A nanobody against a bacterial AraC-type domain

Target, a bacterial AraC-type arabinose-binding/dimerisation domain-containing protein (possibly just one domain of it): MLVELGKYKNLSEKDISEILMKEGFKRVYVWEDYPGSYYPEHSHEFYSAHIVLEGEIKIKTSEGEFVFRKGDRFDVEKGEIHSAKIGPKGCRYIVGEK

Starting nanobody: QVQLVETGGGLVQPGGSLKLSCAASGSISDFLQVGWYRQAPGKQRELVATMNNIGVIYSEDSVKGRFTISRDNAKNTVYLQMNSLKPEDTAVYYCNAFRRREGYGDYWGQGTQVTVSS

Here is the predicted structure of the unmutated complex.
């Protein structure tokens, strides 16, 4: 799992969308999860990038648990097993899918 | 289920213009991305232009400056304005929309033919 902390804190969601589009992500959109939402262990058949705009999300992988907040990025590799827990105020983030 | 129907295709001379419309049978406000693809005979379907749910536009390099995607949420319609058309733009044009719901994936129209010929 690729991680970049705080790199996007001062960028607009339009700027972040354009960055991901230049990186070759074919689908780039804003997603918002309700407070306390839980995604049990799963994986995807695609590579995905996530950049937190508001709130927080906890991601658990075989490498440990990570909490991401505004400006943080985490990428999930194709087939990488992970679970997710949304923070008490929800989480709004940009998603890029390849 | 939302159905997508493309209109506005036809025969046009090089240098001409066409405006494609994609009418949705329901609201498009919850789509995460809308877009246009095209497929020429013997080729793979290729991306032409997209617009995401915050209005950010992507256009394929060969159509930049000539084609403009837009949407009208009140009419549940997506548009493609095509200017300075070239024979290489000849293809079936497909409307596409995406959301994360049951049946996670894309919705596609049946396509509209655009033919650019002198």
């Amino acid at each position: 799992m690729l991680v970049e902390l705080g790199k996007y804190k001062n960028l607009s969601e339009k700027d972040i969308s354009e960055i991901l589009m230049k990186e070759g992500f074919k689908r780039v959109y804003v997603w918002e999860d309700y407070p306390g939402s839980y995604y049990p262990e799963h994986s995807h058949e695609f590579y995905s990038a996530h950049i937190v705009l508001e709130g927080e999300i906890k991601i658990k992988t075989s490498e440990g648990e990570f909490v991401f907040r505004k400006g943080d990025r985490f990428d999930v590799e194709k087939g990488e097993i992970h679970s997710a827990k949304i923070g008490p105020k929800g989480c709004r983030y940009i998603v890029g899918e390849k | 289920q939302v159905q997508l129907v493309e209109t506005g295709g036809g025969l046009v001379q090089p240098g001409g213009s066409l405006k494609l419309s994609c009418a949705a049978s329901g609201s498009i406000s919850d789509f995460l991305q809308v877009g246009w693809y095209r497929q020429a005979p013997g080729k793979q379907r290729e991306l032409v232009a997209t617009m995401n749910n915050i209005g950010v536009i992507y256009s394929e390099d060969s159509v930049k400056g000539r084609f403009t995607i837009s949407r009208d949420n009140a009419k549940n319609t997506v548009y493609l304005q095509m200017n300075s058309l070239k024979p290489e733009d000849t293809a079936v044009y497909y409307c596409n929309a995406f959301r994360r719901r049951e049946g996670y994936g894309d919705y596609w129209g049946q396509g509209t033919q655009v033919t650019v010929s002198s």

The site spanned a target helix bearing Glu13, Lys14, Ser17 and Met21, and a strand running from Lys26 to Trp31. The nanobody's CDR2 lay against the helix and hydrogen-bonded to the strand's backbone, while CDR1 and CDR3 covered the strand's Arg27, Tyr29 and Trp31. Numbering here runs sequentially along each chain, without an antibody scheme.

All structures and changes in binding came from computation, with nothing measured at the bench. Each mutant was built on and compared with the reference, the best design up to that point.

We began with p.Gln33Ala/p.Ile54Leu/p.Arg100Pro/p.Tyr104Ser, which was predicted to be severely damaging. In CDR1, Ala33 lost glutamine's hydrogen bond to the backbone of target Lys26. In CDR3, Pro100 only grazed target Trp31, where arginine had covered both Tyr29 and Trp31, and Ser104 lost a faint contact with target Phe46 and Glu97. Leu54 in CDR2 kept isoleucine's partners. The combined losses probably mattered, but their shares could not be separated.

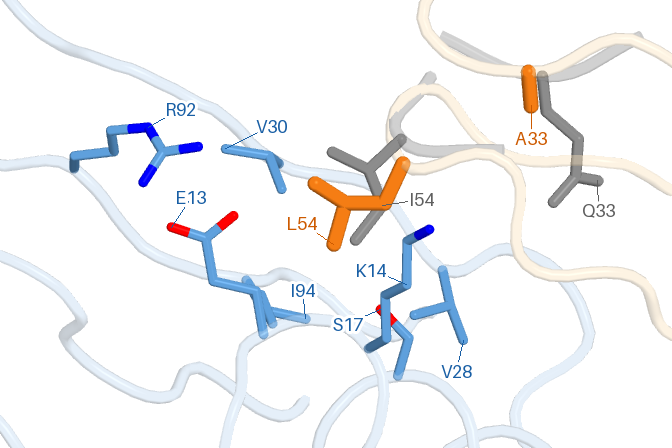
The p.Ile54Leu and p.Gln33Ala mutations near target Glu13, Val28 and Val30, with old side chains gray, new ones orange and target residues blue. Here and below, any dashes link polar atoms that lie close in one sampled model; a bond that most other predictions lack is treated as absent in the text.

For p.Phe98Glu, in CDR3, the prediction was heavy damage. Phenylalanine had rested on target Arg27 and Tyr29. Glutamate formed a salt bridge with Arg27 but left Tyr29 and brought its negative charge close to target Glu97. The binder's Arg100 also left the target's aromatic rings, with its neighbor Arg101 taking over at Tyr29. A new salt bridge apparently could not pay for lost packing, repulsion and a rearranged loop.

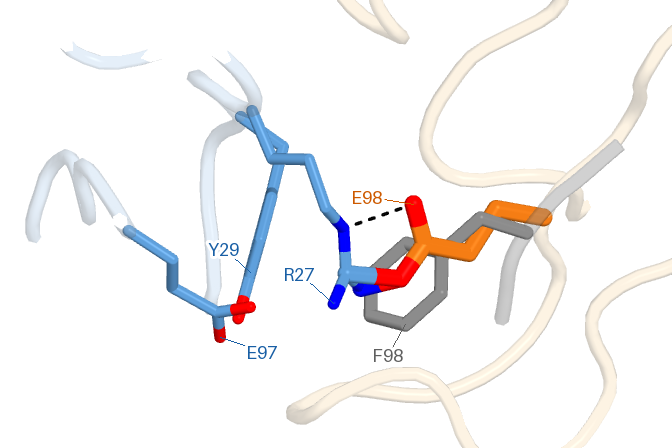
Position 98 in p.Phe98Glu, beside target Arg27, Tyr29 and Glu97.

The mutant p.Phe98Ile/p.Arg100Gly/p.Tyr104Phe/p.Asp106Leu was predicted to be damaging. Ile98 reached target Arg27 but no longer Tyr29, and the other new residues, all in CDR3, made no lasting contact. That cost the salt bridge from binder Asp106 to target Arg27. Binder Arg101 picked up contacts with target Tyr29, Tyr39 and Tyr93, seemingly too little to compensate.

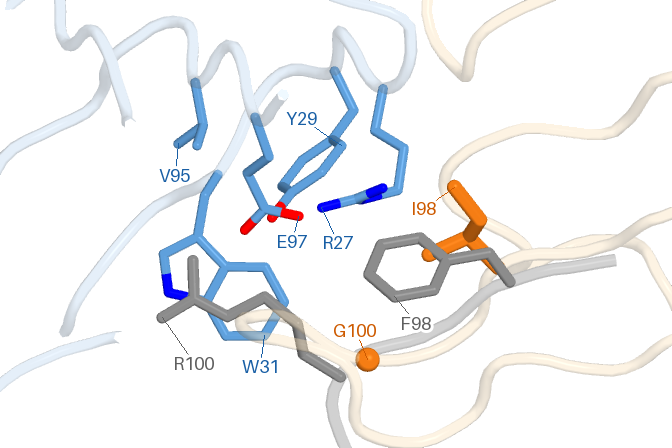
The p.Phe98Ile and p.Arg100Gly mutations near target Arg27, Tyr29 and Trp31.

In CDR2, p.Asn53Gln/p.Ile57Thr was predicted to be advantageous and became the reference. Gln53 kept asparagine's hydrogen bond to the backbone of target Val30, and its longer side chain also lay against Tyr29 and Val30. Thr57 just brushed target Met21, while binder Asn52 and Ile54 gained packing on target Met21 and Lys14, respectively. The loop seemed to sit more snugly, though neither mutation could be credited alone.

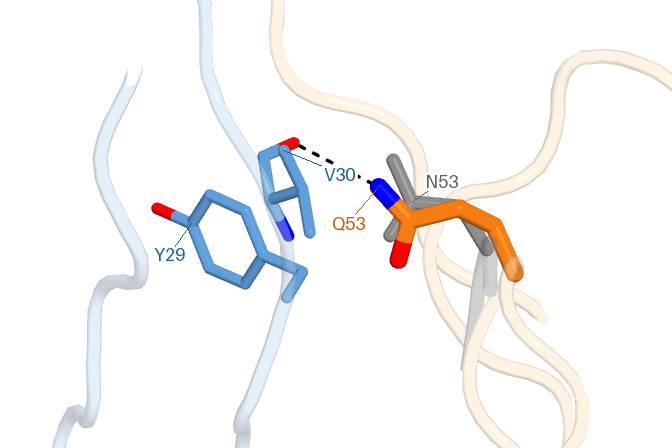
Position 53 in p.Asn53Gln, beside target Tyr29 and Val30.

Next came p.Gln33Arg/p.Asn52Gln/p.Arg100Tyr/p.Tyr104Glu, predicted to be very damaging. No reliable binding arrangement emerged, so the new contacts were unknown. In the reference, Gln33 and Asn52 had hydrogen-bonded to the target strand's backbone, Arg100 had covered its aromatic rings, and Tyr104 had settled on target Phe46 and Glu97. A glutamate there might have been repelled by Glu97, but that was conjecture.

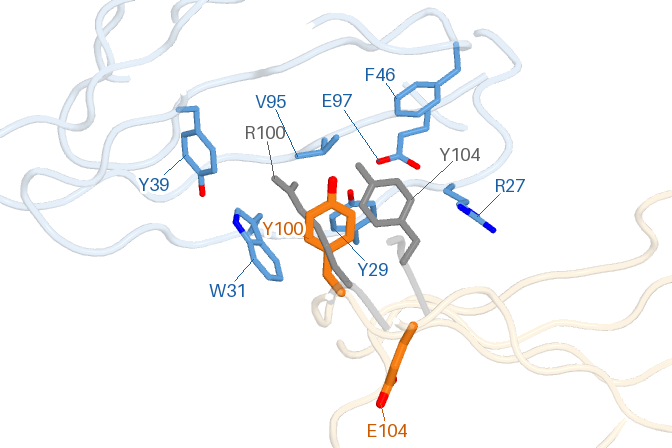
The p.Arg100Tyr and p.Tyr104Glu mutations laid onto the earlier design's pose, near target Tyr29, Trp31, Phe46 and Glu97.

On its own, p.Tyr104Arg was predicted to be tolerated, with no real change. It exchanged tyrosine's packing on target Phe46 and Glu97 for a salt bridge to Glu97, while placing a positive charge near target Arg27. Gains and losses plausibly cancelled, and the reference stood.

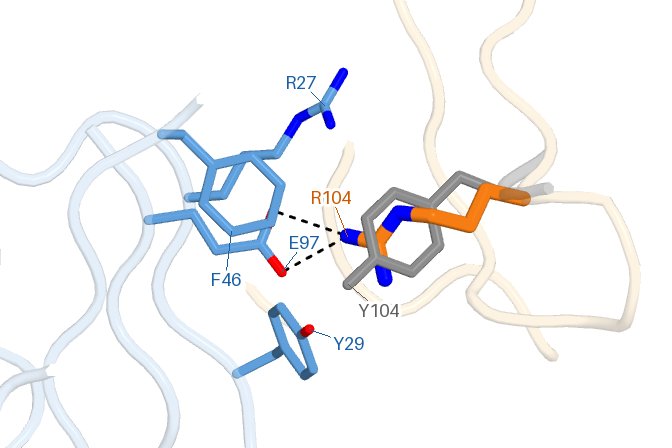
Position 104 in p.Tyr104Arg, among target Arg27, Phe46 and Glu97.

The pair p.Gln53Tyr/p.Tyr104Leu was predicted to be damaging. Tyr53 still lay on target Tyr29 and Val30 and reached Glu13 with a hydrogen bond, but the bond to the Val30 backbone disappeared, as did binder Ile54's packing on that residue. Leu104 lost hold of target Phe46 and Glu97. Either site could have been responsible.

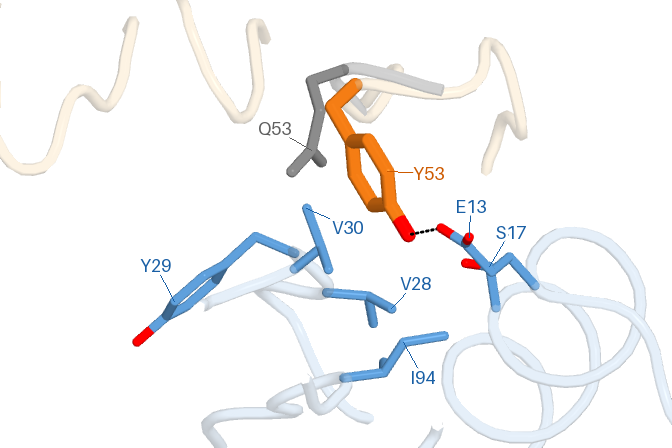
Position 53 in p.Gln53Tyr, near target Glu13, Tyr29 and Val30.

Back in CDR1, p.Gln33Val was predicted to be advantageous, and it was carried forward. Glutamine had hydrogen-bonded to the backbone of target Lys26 and Val28, whereas valine packed against Arg27 and Tyr29. A buried polar group must give up its bonds to water, so a compact nonpolar side chain against the tyrosine ring and the arginine's stem may have been the better bargain.

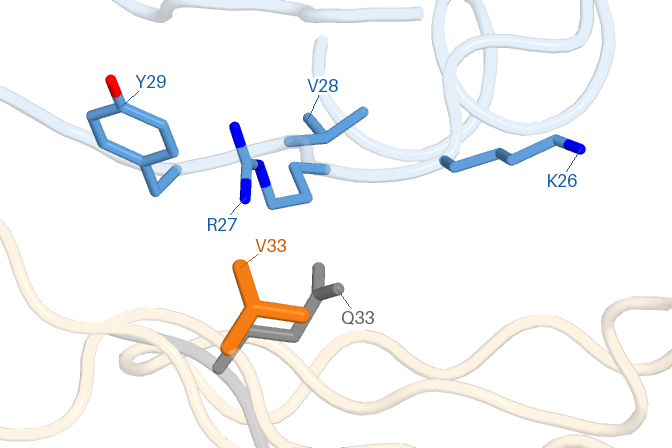
Position 33 in p.Gln33Val, beside target Lys26, Arg27, Val28 and Tyr29.

With p.Gln53Asn/p.Tyr58Asp/p.Tyr104Arg/p.Gly105His, the predicted effect was advantageous, giving a new reference. The restored Asn53 held target Val30 by backbone hydrogen bond and packing, though it left Tyr29. Asp58 in CDR2 stayed on target Met21. Arg104 lay on target Phe46 and turned tyrosine's hydrogen bond with Glu97 into a salt bridge, despite nearby Arg27, while His105 made no lasting contact. Some CDR2 packing on the helix was lost, and Arg104 alone had been neutral earlier, so the contacts did not clearly explain the gain.

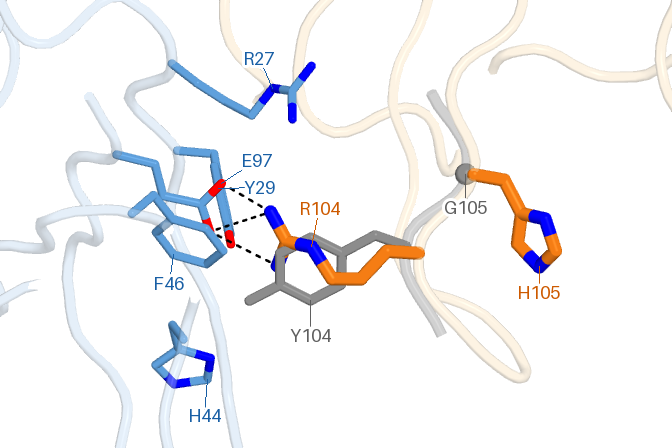
The p.Tyr104Arg and p.Gly105His mutations near target Arg27, Phe46 and Glu97.

The mutant p.Asn53Ile/p.Asp106Tyr was predicted to be severely damaging. Ile53, with no side-chain amide, lost the bond to the backbone of target Val30 and scarcely reached it. Tyr106 packed against and hydrogen-bonded to target Arg27, but could not supply aspartate's charge. Both polar anchors had changed at once, leaving the blame uncertain.

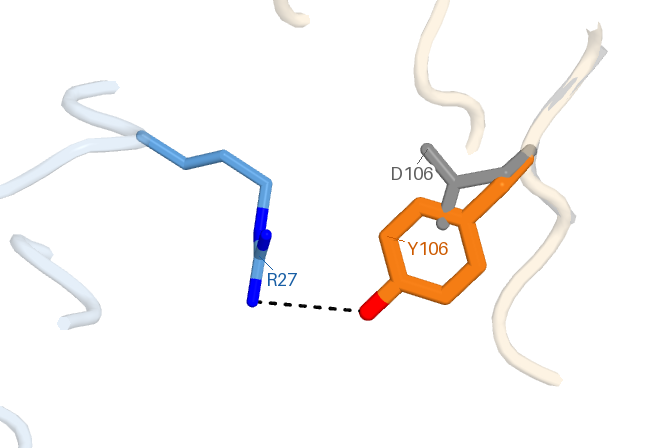
Position 106 in p.Asp106Tyr, beside target Arg27.

In CDR1, p.Leu32Ile was predicted to be damaging. Both isomers packed on target Tyr29 and Trp31, so the contacts offered no explanation. Isoleucine branches closer to the backbone, which perhaps suited the rings or the loop less well.

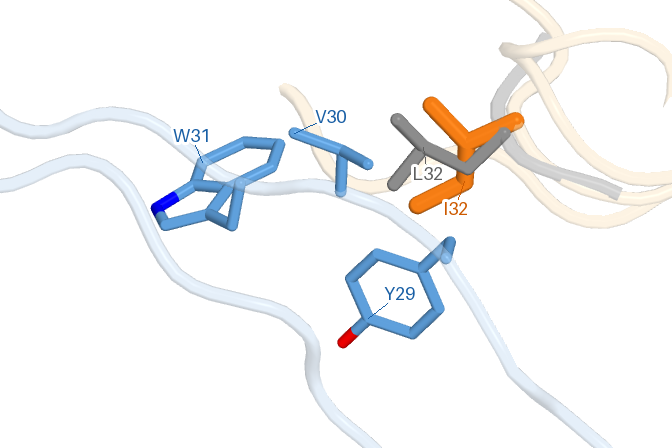
Position 32 in p.Leu32Ile, beside target Tyr29, Val30 and Trp31.

The mutation p.Asp58Leu was predicted to be tolerated, with little change, and was not kept. Leucine stayed on target Met21 and added packing on Lys26. A nonpolar side chain should suit methionine, yet the extra contact brought no evident benefit.

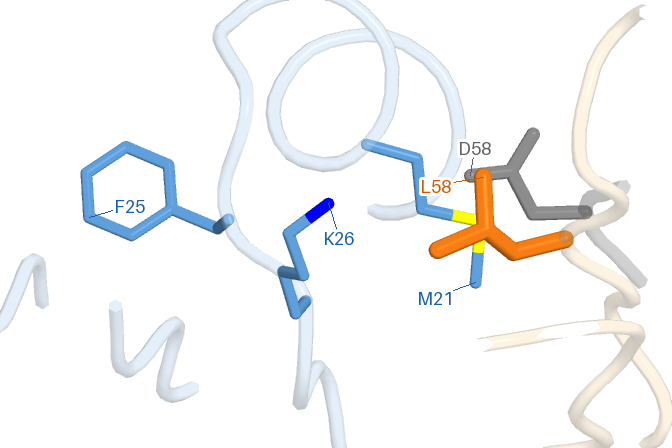
Position 58 in p.Asp58Leu, near target Met21, Phe25 and Lys26.

At the start of CDR2, p.Thr50Asn was predicted to be neutral. Threonine had only skimmed target Lys26, and asparagine hydrogen-bonded to its backbone. The new bond may merely have replaced one to water, and the reference kept threonine.

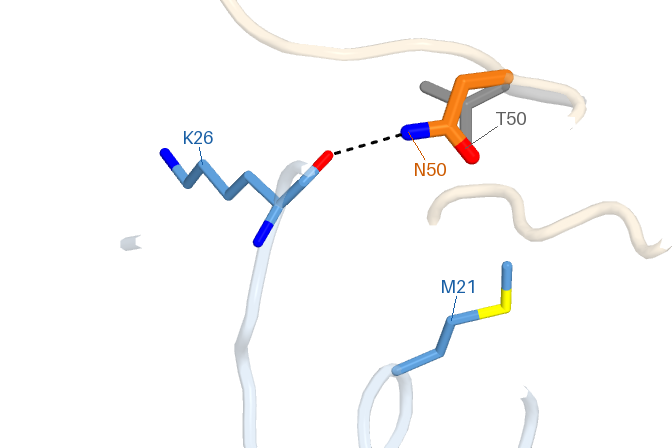
Position 50 in p.Thr50Asn, near target Met21 and Lys26.

For p.Val56Ile, also in CDR2, the prediction was essentially no change. Both side chains sat against Lys14, Ser17 and Met21 on the target helix. There appeared to be room for the extra carbon but no reward for it, so valine stayed.

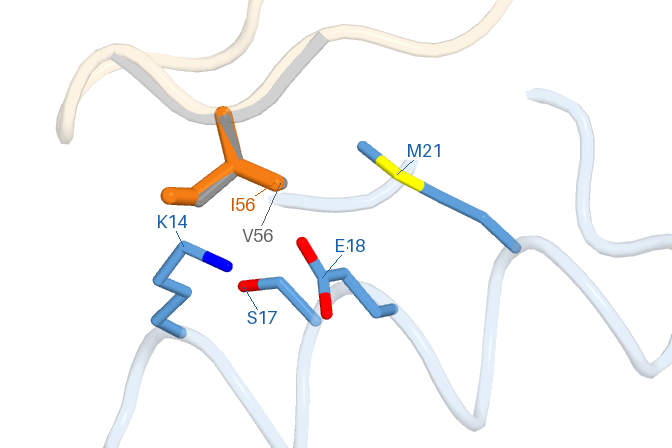
Position 56 in p.Val56Ile, against target Lys14, Ser17, Glu18 and Met21.

Together, p.Asn53Gly/p.Phe98Leu were predicted to be highly damaging. Gly53 let go of target Val30, as did neighboring Ile54, and Leu98 kept target Tyr29 but lost Arg27. Binder Arg100 moved from Tyr29 toward target Glu32 and Asp33, and framework Leu47 met target Lys26. These new contacts apparently failed to offset the weakened hold on the strand.

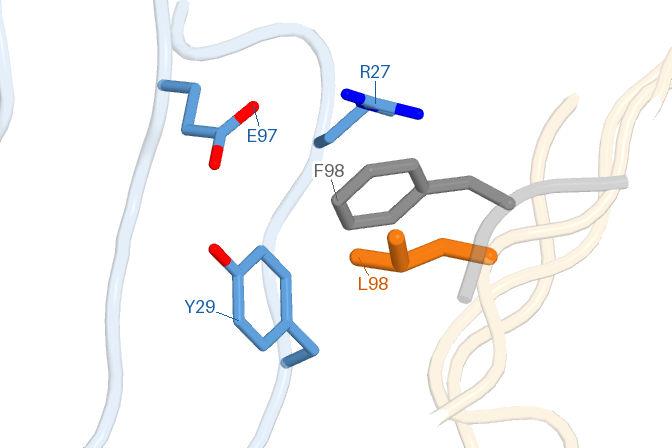
Position 98 in p.Phe98Leu, beside target Arg27, Tyr29 and Glu97.

The mutation p.Asp58Gly was predicted to be tolerated, leaving the reference in place. Contact with target Met21 became marginal, while binder Leu47 gained packing on target Lys26. Since aspartate, leucine and glycine fared alike, this side chain probably contributed little.

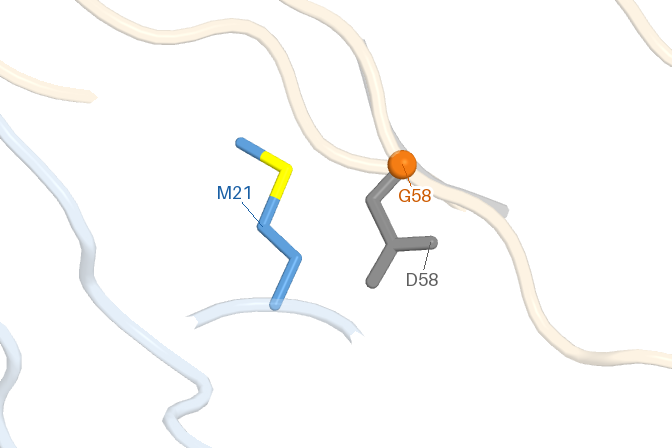
Position 58 in p.Asp58Gly, beside target Met21.

In CDR3, p.Phe98Met/p.Asp106Asn was predicted to be damaging. Met98 retained phenylalanine's partners, target Arg27 and Tyr29, whereas uncharged Asn106 lost the salt bridge and hardly met Arg27. The missing charge was the more visible cause, though trading a flat ring for a flexible chain could also have had a cost.

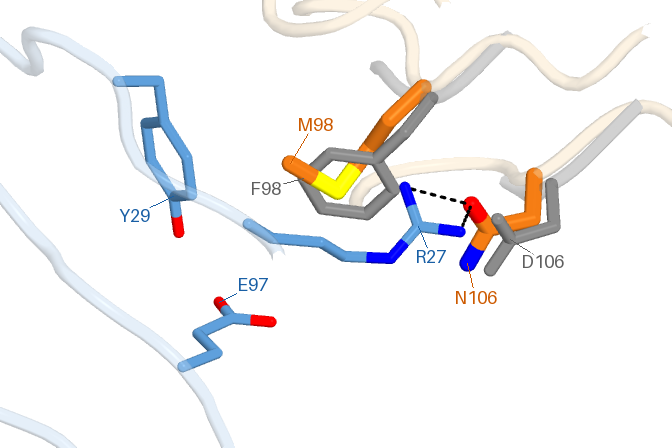
The p.Phe98Met and p.Asp106Asn mutations near target Arg27, Tyr29 and Glu97.

Then p.Arg100Ile was predicted to be tolerated, with no appreciable shift, and was not adopted. Isoleucine gave up the hydrogen bond to target Tyr29 but still covered Tyr29 and Trp31. This suggested that packing on the rings mattered more than arginine's charge or hydrogen bond.

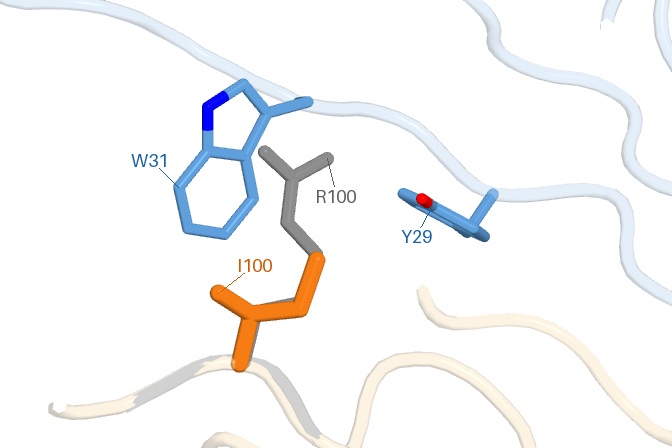
Position 100 in p.Arg100Ile, against target Tyr29 and Trp31.

For p.Asn53Phe/p.Thr57Ser/p.Asp58Ile/p.Arg104Ser, the predicted damage was large. Phe53 lost the backbone bond to target Val30 and most of the packing, and Ser104 left target Phe46 and Glu97. Ser57 still brushed target Met21, while Ile58 lay on Met21 and Lys22. Given the tolerance seen at position 58, the losses at 53 and 104 were the likelier causes.

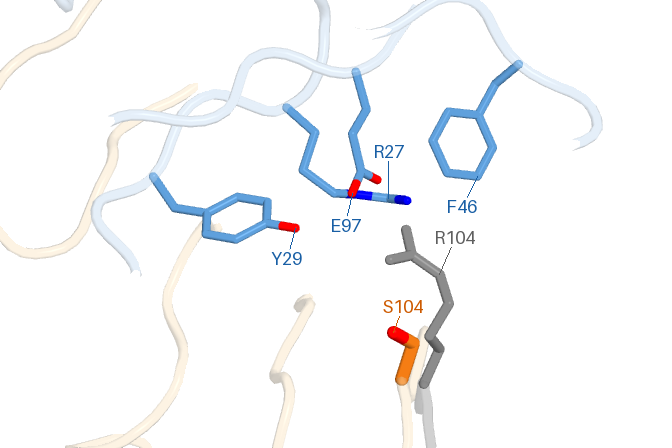
Position 104 in p.Arg104Ser, near target Arg27, Phe46 and Glu97.

The best design overall carried p.Gln33Val/p.Ile57Thr/p.Tyr58Asp/p.Tyr104Arg/p.Gly105His, with position 53 back at asparagine. It was predicted to bind far better than the starting nanobody, through a confidently modelled interface.

Final nanobody: QVQLVETGGGLVQPGGSLKLSCAASGSISDFLVVGWYRQAPGKQRELVATMNNIGVTDSEDSVKGRFTISRDNAKNTVYLQMNSLKPEDTAVYYCNAFRRREGRHDYWGQGTQVTVSS

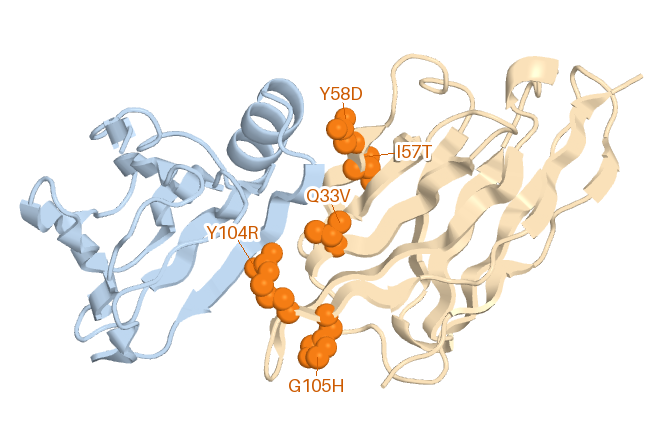
The whole final complex, with the target pale blue, the binder pale orange and side chains that differ from the start as orange spheres.

So what did this target want? The predictions favored covering its Arg27, Tyr29 and Trp31 with closely fitting side chains: leucine at binder position 32, valine at 33, phenylalanine at 98, and arginine or isoleucine at 100. They also favored an amide at 53, asparagine or glutamine, bonded to the backbone of target Val30, and aspartate at 106 facing target Arg27. Those two preferences rested on combined mutations, as did the case for tyrosine or arginine at 104 to reach target Phe46 and Glu97.

Along the target helix, the best design kept binder Asn52 bonded to target Ser17 and the nearby Val28 backbone, with Ile54 and Val56 supplying nonpolar packing. Position 56 accepted isoleucine, 50 accepted asparagine, and 58 was permissive, but added contacts there earned no predicted gain. The changes to avoid were glutamate at 98, near target Glu97, and isoleucine at 32, along with combinations that removed the amide at 53, the charge at 106 or the cover over the target's aromatic rings.